# Side-chain changes in a minibinder against ketosteroid isomerase

The starting design is an 86-residue helical minibinder directed at ketosteroid isomerase from Niastella yeongjuensis. All structures and binding changes described here are computational predictions, not experimental observations.

Target sequence: MLKNQALIKLAYVAFNARNIDAILEVMHPEVKWPMAWGGGYANGHDEVRDYWEKQWKELDPHVTPVGFRERENGTLEVEVAQLVKDLAGNILFDGKVFHVYVINDGLLQRMEIEQ

Starting design: MTKREILIFYLKLILFLRENGAKLNGSFPKSVKFTAGQLARKSGISPEDYKEIPLDDESIAFIAELWRKYSDEEIERMVEKLEALQ

This is the structural model for those sequences.
Amino acid sequence: MLKNQALIKLAYVAFNARNIDAILEVMHPEVKWPMAWGGGYANGHDEVRDYWEKQWKELDPHVTPVGFRERENGTLEVEVAQLVKDLAGNILFDGKVFHVYVINDGLLQRMEIEQ
Amino acid sequence: MTKREILIFYLKLILFLRENGAKLNGSFPKSVKFTAGQLARKSGISPEDYKEIPLDDESIAFIAELWRKYSDEEIERMVEKLEALQ
Repeated sequence: MLKNQALIKLAYVAFNARNIDAILEVMHPEVKWPMAWGGGYANGHDEVRDYWEKQWKELDPHVTPVGFRERENGTLEVEVAQLVKDLAGNILFDGKVFHVYVINDGLLQRMEIEQ
Repeated sequence: MTKREILIFYLKLILFLRENGAKLNGSFPKSVKFTAGQLARKSGISPEDYKEIPLDDESIAFIAELWRKYSDEEIERMVEKLEALQ
């Protein structure tokens, strides 16, 4: 399970660096990634890229993993410190969220956001 | 969602915004839009019901007006009273 934690940490480092290609390298081709509440999922690499490129035109998010817990159903729960700024640097949100991952074939296949 | 439920959501949103670093400045509309989704997830509001909650400029101005007028303690009491009526 340390291998899966390392995979997720890599994804967050790449996200904070805006390195989409590096993030997608650790994502399953059939990834399901949640969009803003009410918007459903980005499915597959192309939709995830499109979603994040649009998001980063408006927002400057930063995600820091602060804890990991393996759930009984085999999913990996990450406690995340989430700092979101606008492009001018004003803080929009500075709080905690939970990211819950399904990992298949050594790749991130699905994430759910919980509070 | 009823008008009462939406008002309860706005009041809870003010508390959540204050707790999570938002300020009543030029960025407040973006803070509201981002943070409202987070609150809806936390509150168990379905994606379909969430789409019924107004977050347009007029609604954000109303939320800002409530923010200026009421303390955390006053908002907590208002939410408690409004929830008791449901």

The binder's second helix supplies most of the interface. Its S27 hydrogen-bonds to target D86 and N90, K30 forms a salt bridge with target E58, and S31, F34 and Q38 lie along the strands bearing target Q82, V84, L92 and F93. From the first helix, F16 and N20 also meet target F93, and N20 makes a backbone-to-backbone hydrogen bond with target D94. Binder R41, I45, P47 and Y50 gather around the target's loop residue W37.

Each mutant is made from, and compared with, the best design so far, called the incumbent.

## 1. S31->A

The second-helix mutation S31->A is predicted to be helpful. Serine rests against target L92 and hydrogen-bonds to its backbone; alanine gives up the bond but keeps the contact. A methyl group probably suits the neighbouring leucine better than a hydroxyl does, and alanine also favors helices. This mutant becomes the incumbent.

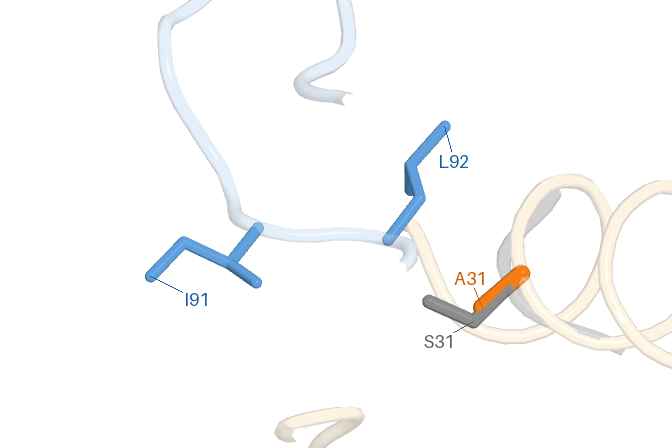
S31->A is shown beside target I91 and L92, with the old side chain in gray, the new one in orange and target residues in blue. These views use one predicted model apiece and draw its polar contacts as dashes; only those that persist from model to model count as bonds in the text.

## 2. F34->Y and R41->H

Together, F34->Y and R41->H in the second helix are predicted to be helpful, and both are carried forward. Phenylalanine contacts target V84 and F93; tyrosine also reaches target A36, W37, L59 and Q82, hydrogen-bonding to the last. Histidine retains arginine's hold on target I113 and the M35 backbone, leaves target W37 for P34, G40 and Y41, and bonds to the G40 backbone.

The pose also shifts: target W37 parts from binder I45, P47 and Y50 and meets binder K30 and K33. Rings with polar groups plausibly suit this mixture of nonpolar surface and hydrogen-bonding partners, but neither mutation can be credited separately.

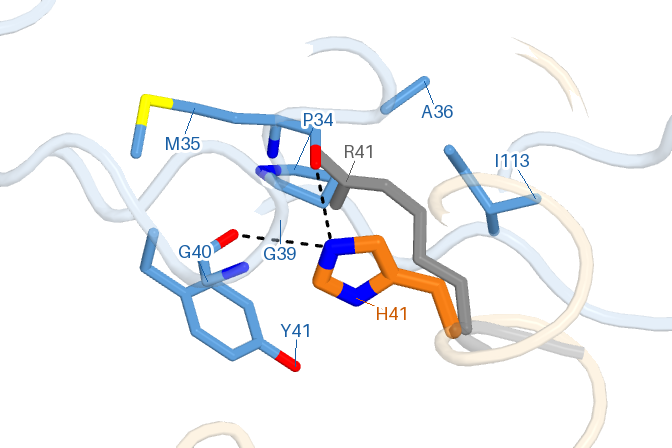
R41->H is shown near target P34, M35, G40, Y41 and I113, with the old binder laid onto the new pose.

## 3. Q38->M

Q38->M, in the second helix, is predicted to be harmless but brings no gain, so the incumbent stays. Glutamine hydrogen-bonds to target Q82 and touches F93, V97 and I113; methionine retains only F93 and I113. Binder Y34 and H41 lose some packing, while K42 gains a hydrogen bond to target Q115. A nonpolar chain seems an even trade in these largely hydrophobic surroundings.

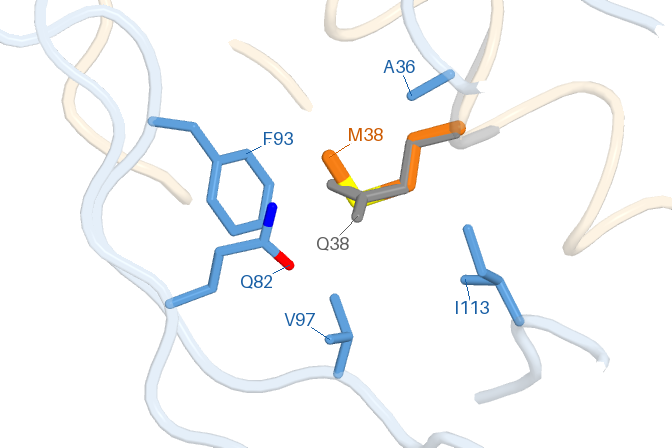
Q38->M is shown among target Q82, F93, V97 and I113.

## 4. N20->W and P47->F

Combining N20->W in the first helix with P47->F in the third is predicted to be very harmful, and the pair is dropped. Tryptophan preserves the contact with target F93 and the backbone bond to D94. Phenylalanine lies against target G39 and G40, where proline met G40 and Y41. These modest contact changes do not explain so large a setback.

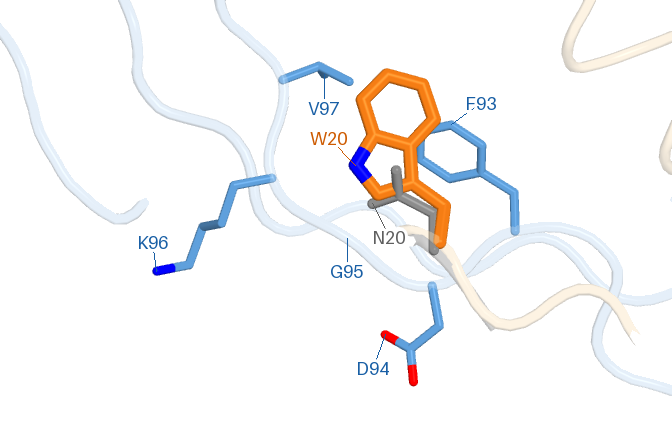
N20->W is shown beside target F93, D94 and G95.

## 5. N20->F and G37->Q

The mutant carrying N20->F and the second-helix mutation G37->Q is predicted to be very harmful and is set aside. In the incumbent, N20 adjoins target F93 and D94, and G37 only grazes target A36. The mutant cannot be placed reliably on the target, so its contacts are unknown. Either enlargement might crowd the interface.

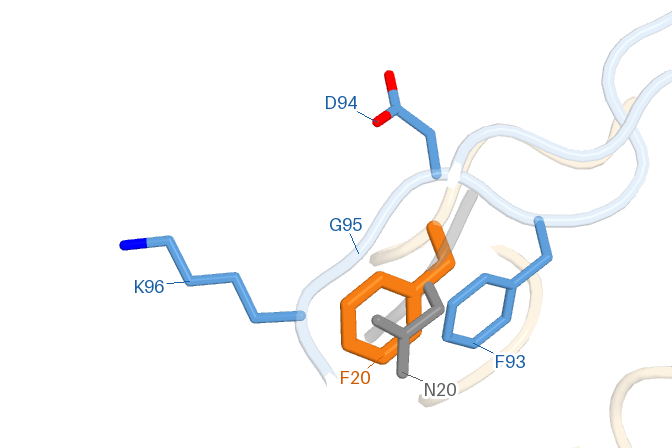
N20->F is shown with target F93, D94 and G95.

## 6. N20->Q and Y50->E

Pairing N20->Q with Y50->E in the third helix is also predicted to be very harmful, leaving the incumbent unchanged. No trustworthy pose emerges. Glutamine keeps the amide but lengthens the side chain beside target F93, while glutamate puts a charge where an aromatic ring covered target G39. The mild change at position 20 cannot be judged apart from its more drastic partner.

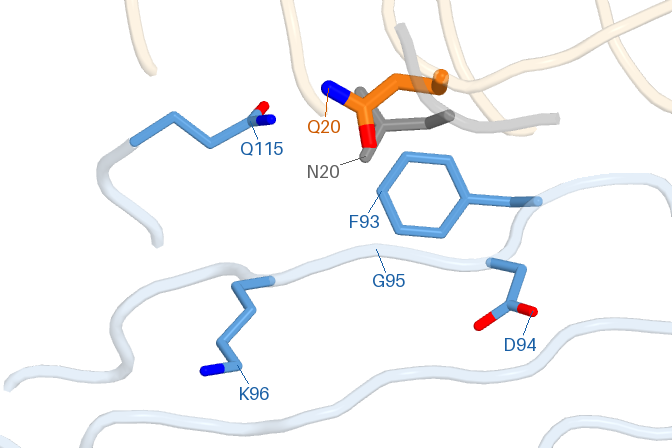
N20->Q is shown with target F93, D94 and K96.

## 7. A22->Q and K30->L

A22->Q, in a loop, and K30->L, in the second helix, are jointly predicted to be very harmful; neither is kept. Position 22 remains peripheral, skimming target L92 and now I91. Leucine maintains lysine's contacts with target W37 and L92 and adds L59, but cannot pair with E58. Binder K33 also loses target W37, and Q38 loses target I113. The missing salt bridge is a plausible cause, though it is not isolated.

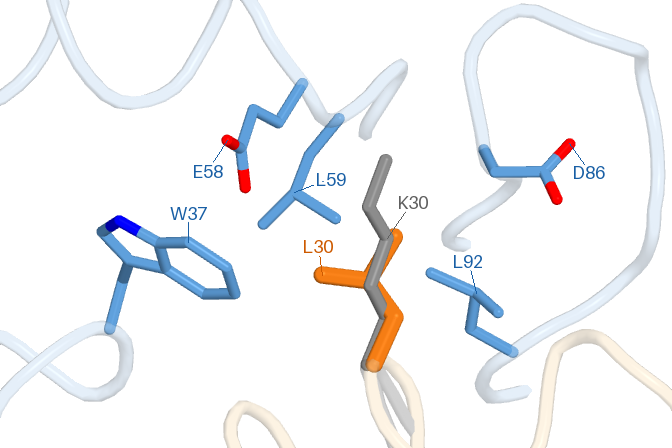
K30->L is shown among target W37, E58, L59 and L92.

## 8. N20->I and T35->F

Introducing N20->I with T35->F in the second helix is predicted to be very harmful, and the incumbent stands. Both original residues touch target F93, and the mutant yields no dependable pose. A branched residue and a large ring may overfill the space around that phenylalanine, but the blame cannot be divided.

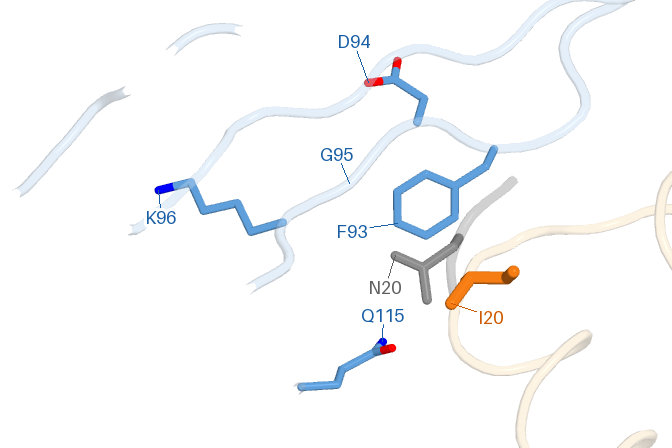
N20->I is shown with target F93, D94 and G95.

## 9. T35->L

On its own, T35->L is predicted to be harmful and is not adopted. Leucine contacts target F93 as threonine does, but binder Y34 loses F93 and binder Q38 loses its hydrogen bond to target Q82. The larger side chain appears to unseat its neighbours without reaching anything new.

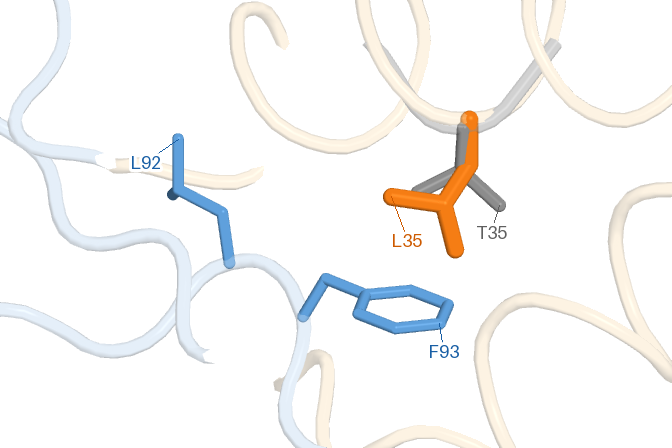
T35->L is shown beside target L92 and F93.

## 10. T35->I

T35->I is likewise predicted to be harmful, so threonine remains. Isoleucine shares threonine's branching and still meets target F93, yet binder Y34 and Q38 both lose that ring, and Y34 loses packing against target Q82. As with leucine, added nonpolar bulk seems to cost the surrounding residues their fit.

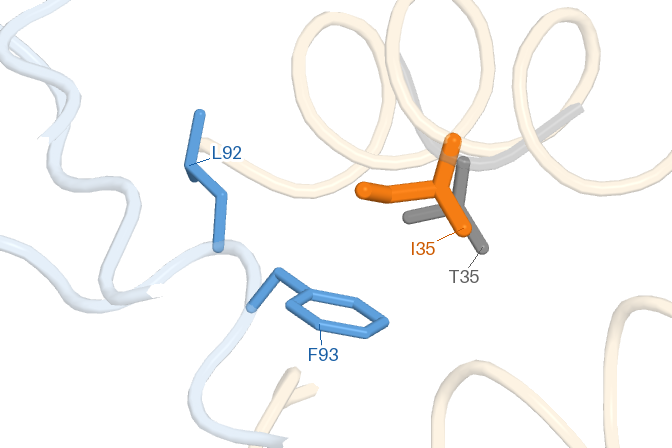
T35->I is shown beside target L92 and F93.

## 11. G37->W

Taken alone, G37->W is predicted to be very harmful and is discarded. Glycine merely brushes target A36, whereas tryptophan presses against target G38 and G39. Meanwhile binder K30 loses target W37, Y34 loses packing against target Q82, and Q38 loses its bond to Q82. The indole probably wedges the helix away from the target's loop.

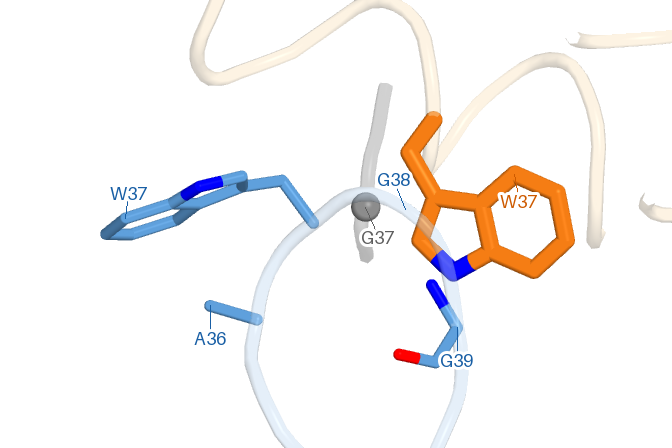
G37->W on the binder is shown against target A36, W37, G38 and G39.

## 12. T35->S and K42->A

The second-helix pair T35->S and K42->A is predicted to be helpful and gives the new incumbent. Serine only skims target L92 and F93, where threonine sat firmly against F93. Alanine preserves lysine's backbone hydrogen bond with target I113 and its contacts with E114 and Q115, suggesting that these need no long side chain. Binder F16 gains target Q115, while Q38 loses target F93. Smaller residues may let the helix settle more comfortably, although their separate contributions are unknown.

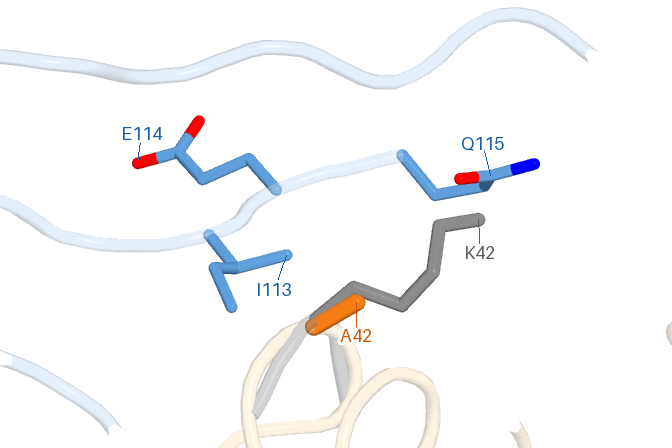
K42->A is shown beside target I113, E114 and Q115.

## 13. K30->Y and S35->R

K30->Y with S35->R is predicted to be very harmful, and neither is retained. Tyrosine stays on target L92, but replaces the E58 salt bridge with a hydrogen bond and loses target W37. Arginine reaches target F93 and bonds to Q82, while binder Y34 loses packing against both and Q38 loses target V97. Lost charge pairing and crowding at position 35 are both plausible causes.

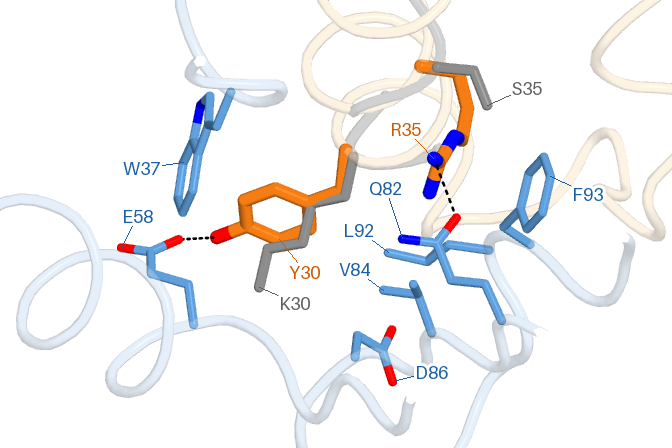
K30->Y and S35->R are shown among target W37, E58, Q82, L92 and F93.

## 14. K33->R and P47->V

K33->R in the second helix and P47->V in the third are together predicted to be harmless, with no advantage over the incumbent, which stays. Arginine lies along target W37 as lysine does, and valine covers target G40 and Y41 as proline does. Similar chemistry with unchanged contacts fits the neutral result.

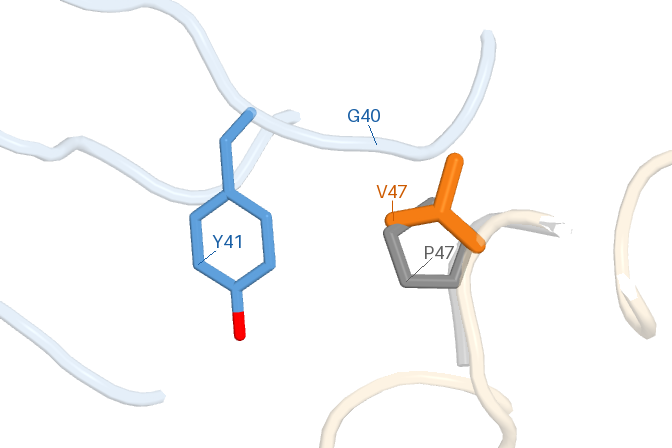
P47->V is shown beside target G40 and Y41.

## 15. K33->T and Q38->S

Shortening two side chains through K33->T and Q38->S is predicted to be harmful, and the mutant is dropped. Threonine scarcely reaches target W37, which binder K30 also loses. Serine forfeits the bond to target Q82 and the contact with V97, and only grazes I113. A new backbone hydrogen bond between binder G37 and target A36 apparently cannot make up for the lost reach.

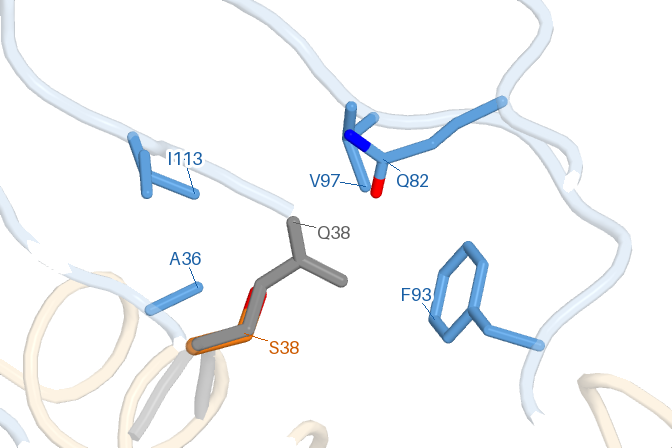
Q38->S is shown among target A36, Q82, V97 and I113.

## 16. Q38->M

Q38->M, now in the incumbent containing S35 and A42, is again predicted to be harmless without being an improvement, and is not kept. Methionine holds target V97 and gains A36 and F93, but gives up I113 and the Q82 hydrogen bond; binder Y34 also loses packing against target Q82. Nonpolar contact seems able to substitute for that bond.

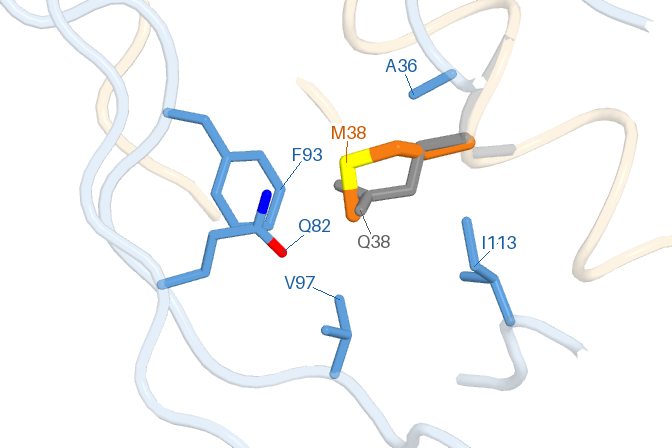
Q38->M is shown among target A36, Q82, F93, V97 and I113.

## The final design and what the target wants

The best design is mutant 12, which carries S31->A, F34->Y, T35->S, R41->H and K42->A. It is predicted to bind far better than the starting design, with a confidently modelled interface.

Final design: MTKREILIFYLKLILFLRENGAKLNGSFPKAVKYSAGQLAHASGISPEDYKEIPLDDESIAFIAELWRKYSDEEIERMVEKLEALQ

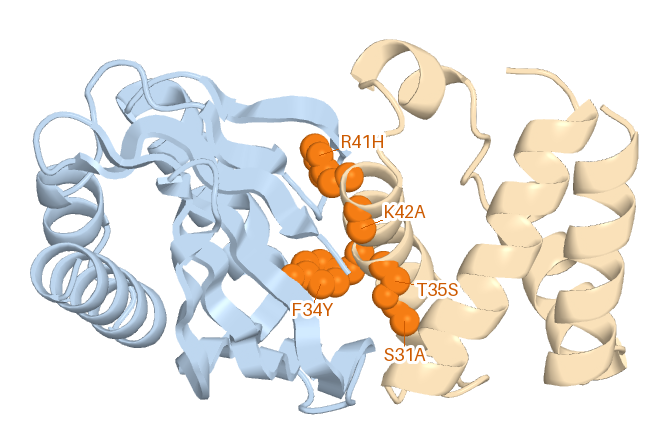
The whole final complex is shown with the target in pale blue, the binder in pale orange and side chains that differ from the start as orange spheres.

The predictions favor an interface carried by the binder's second helix, with two polar rings introduced together: Y34 among target W37, L59, Q82, V84 and F93, and H41 against the target's M35 and G40 backbone. They favor small residues nearby, namely alanine at 31 against target L92, glycine at 37 facing the target's loop, and the combination of serine at 35 with alanine at 42.

Longer side chains appear useful elsewhere on the binder: lysine at 30 to pair with target E58, lysine or arginine at 33 along target W37, and glutamine or methionine at 38. Proline and valine both seem acceptable at 47. Binder N20 and K30 are prudently left alone, since every mutant altering either fares much worse, though always alongside another mutation. The clearest things to avoid are added bulk at 35 and a large ring at 37, which touch the target but are predicted to weaken the contacts of their neighbours.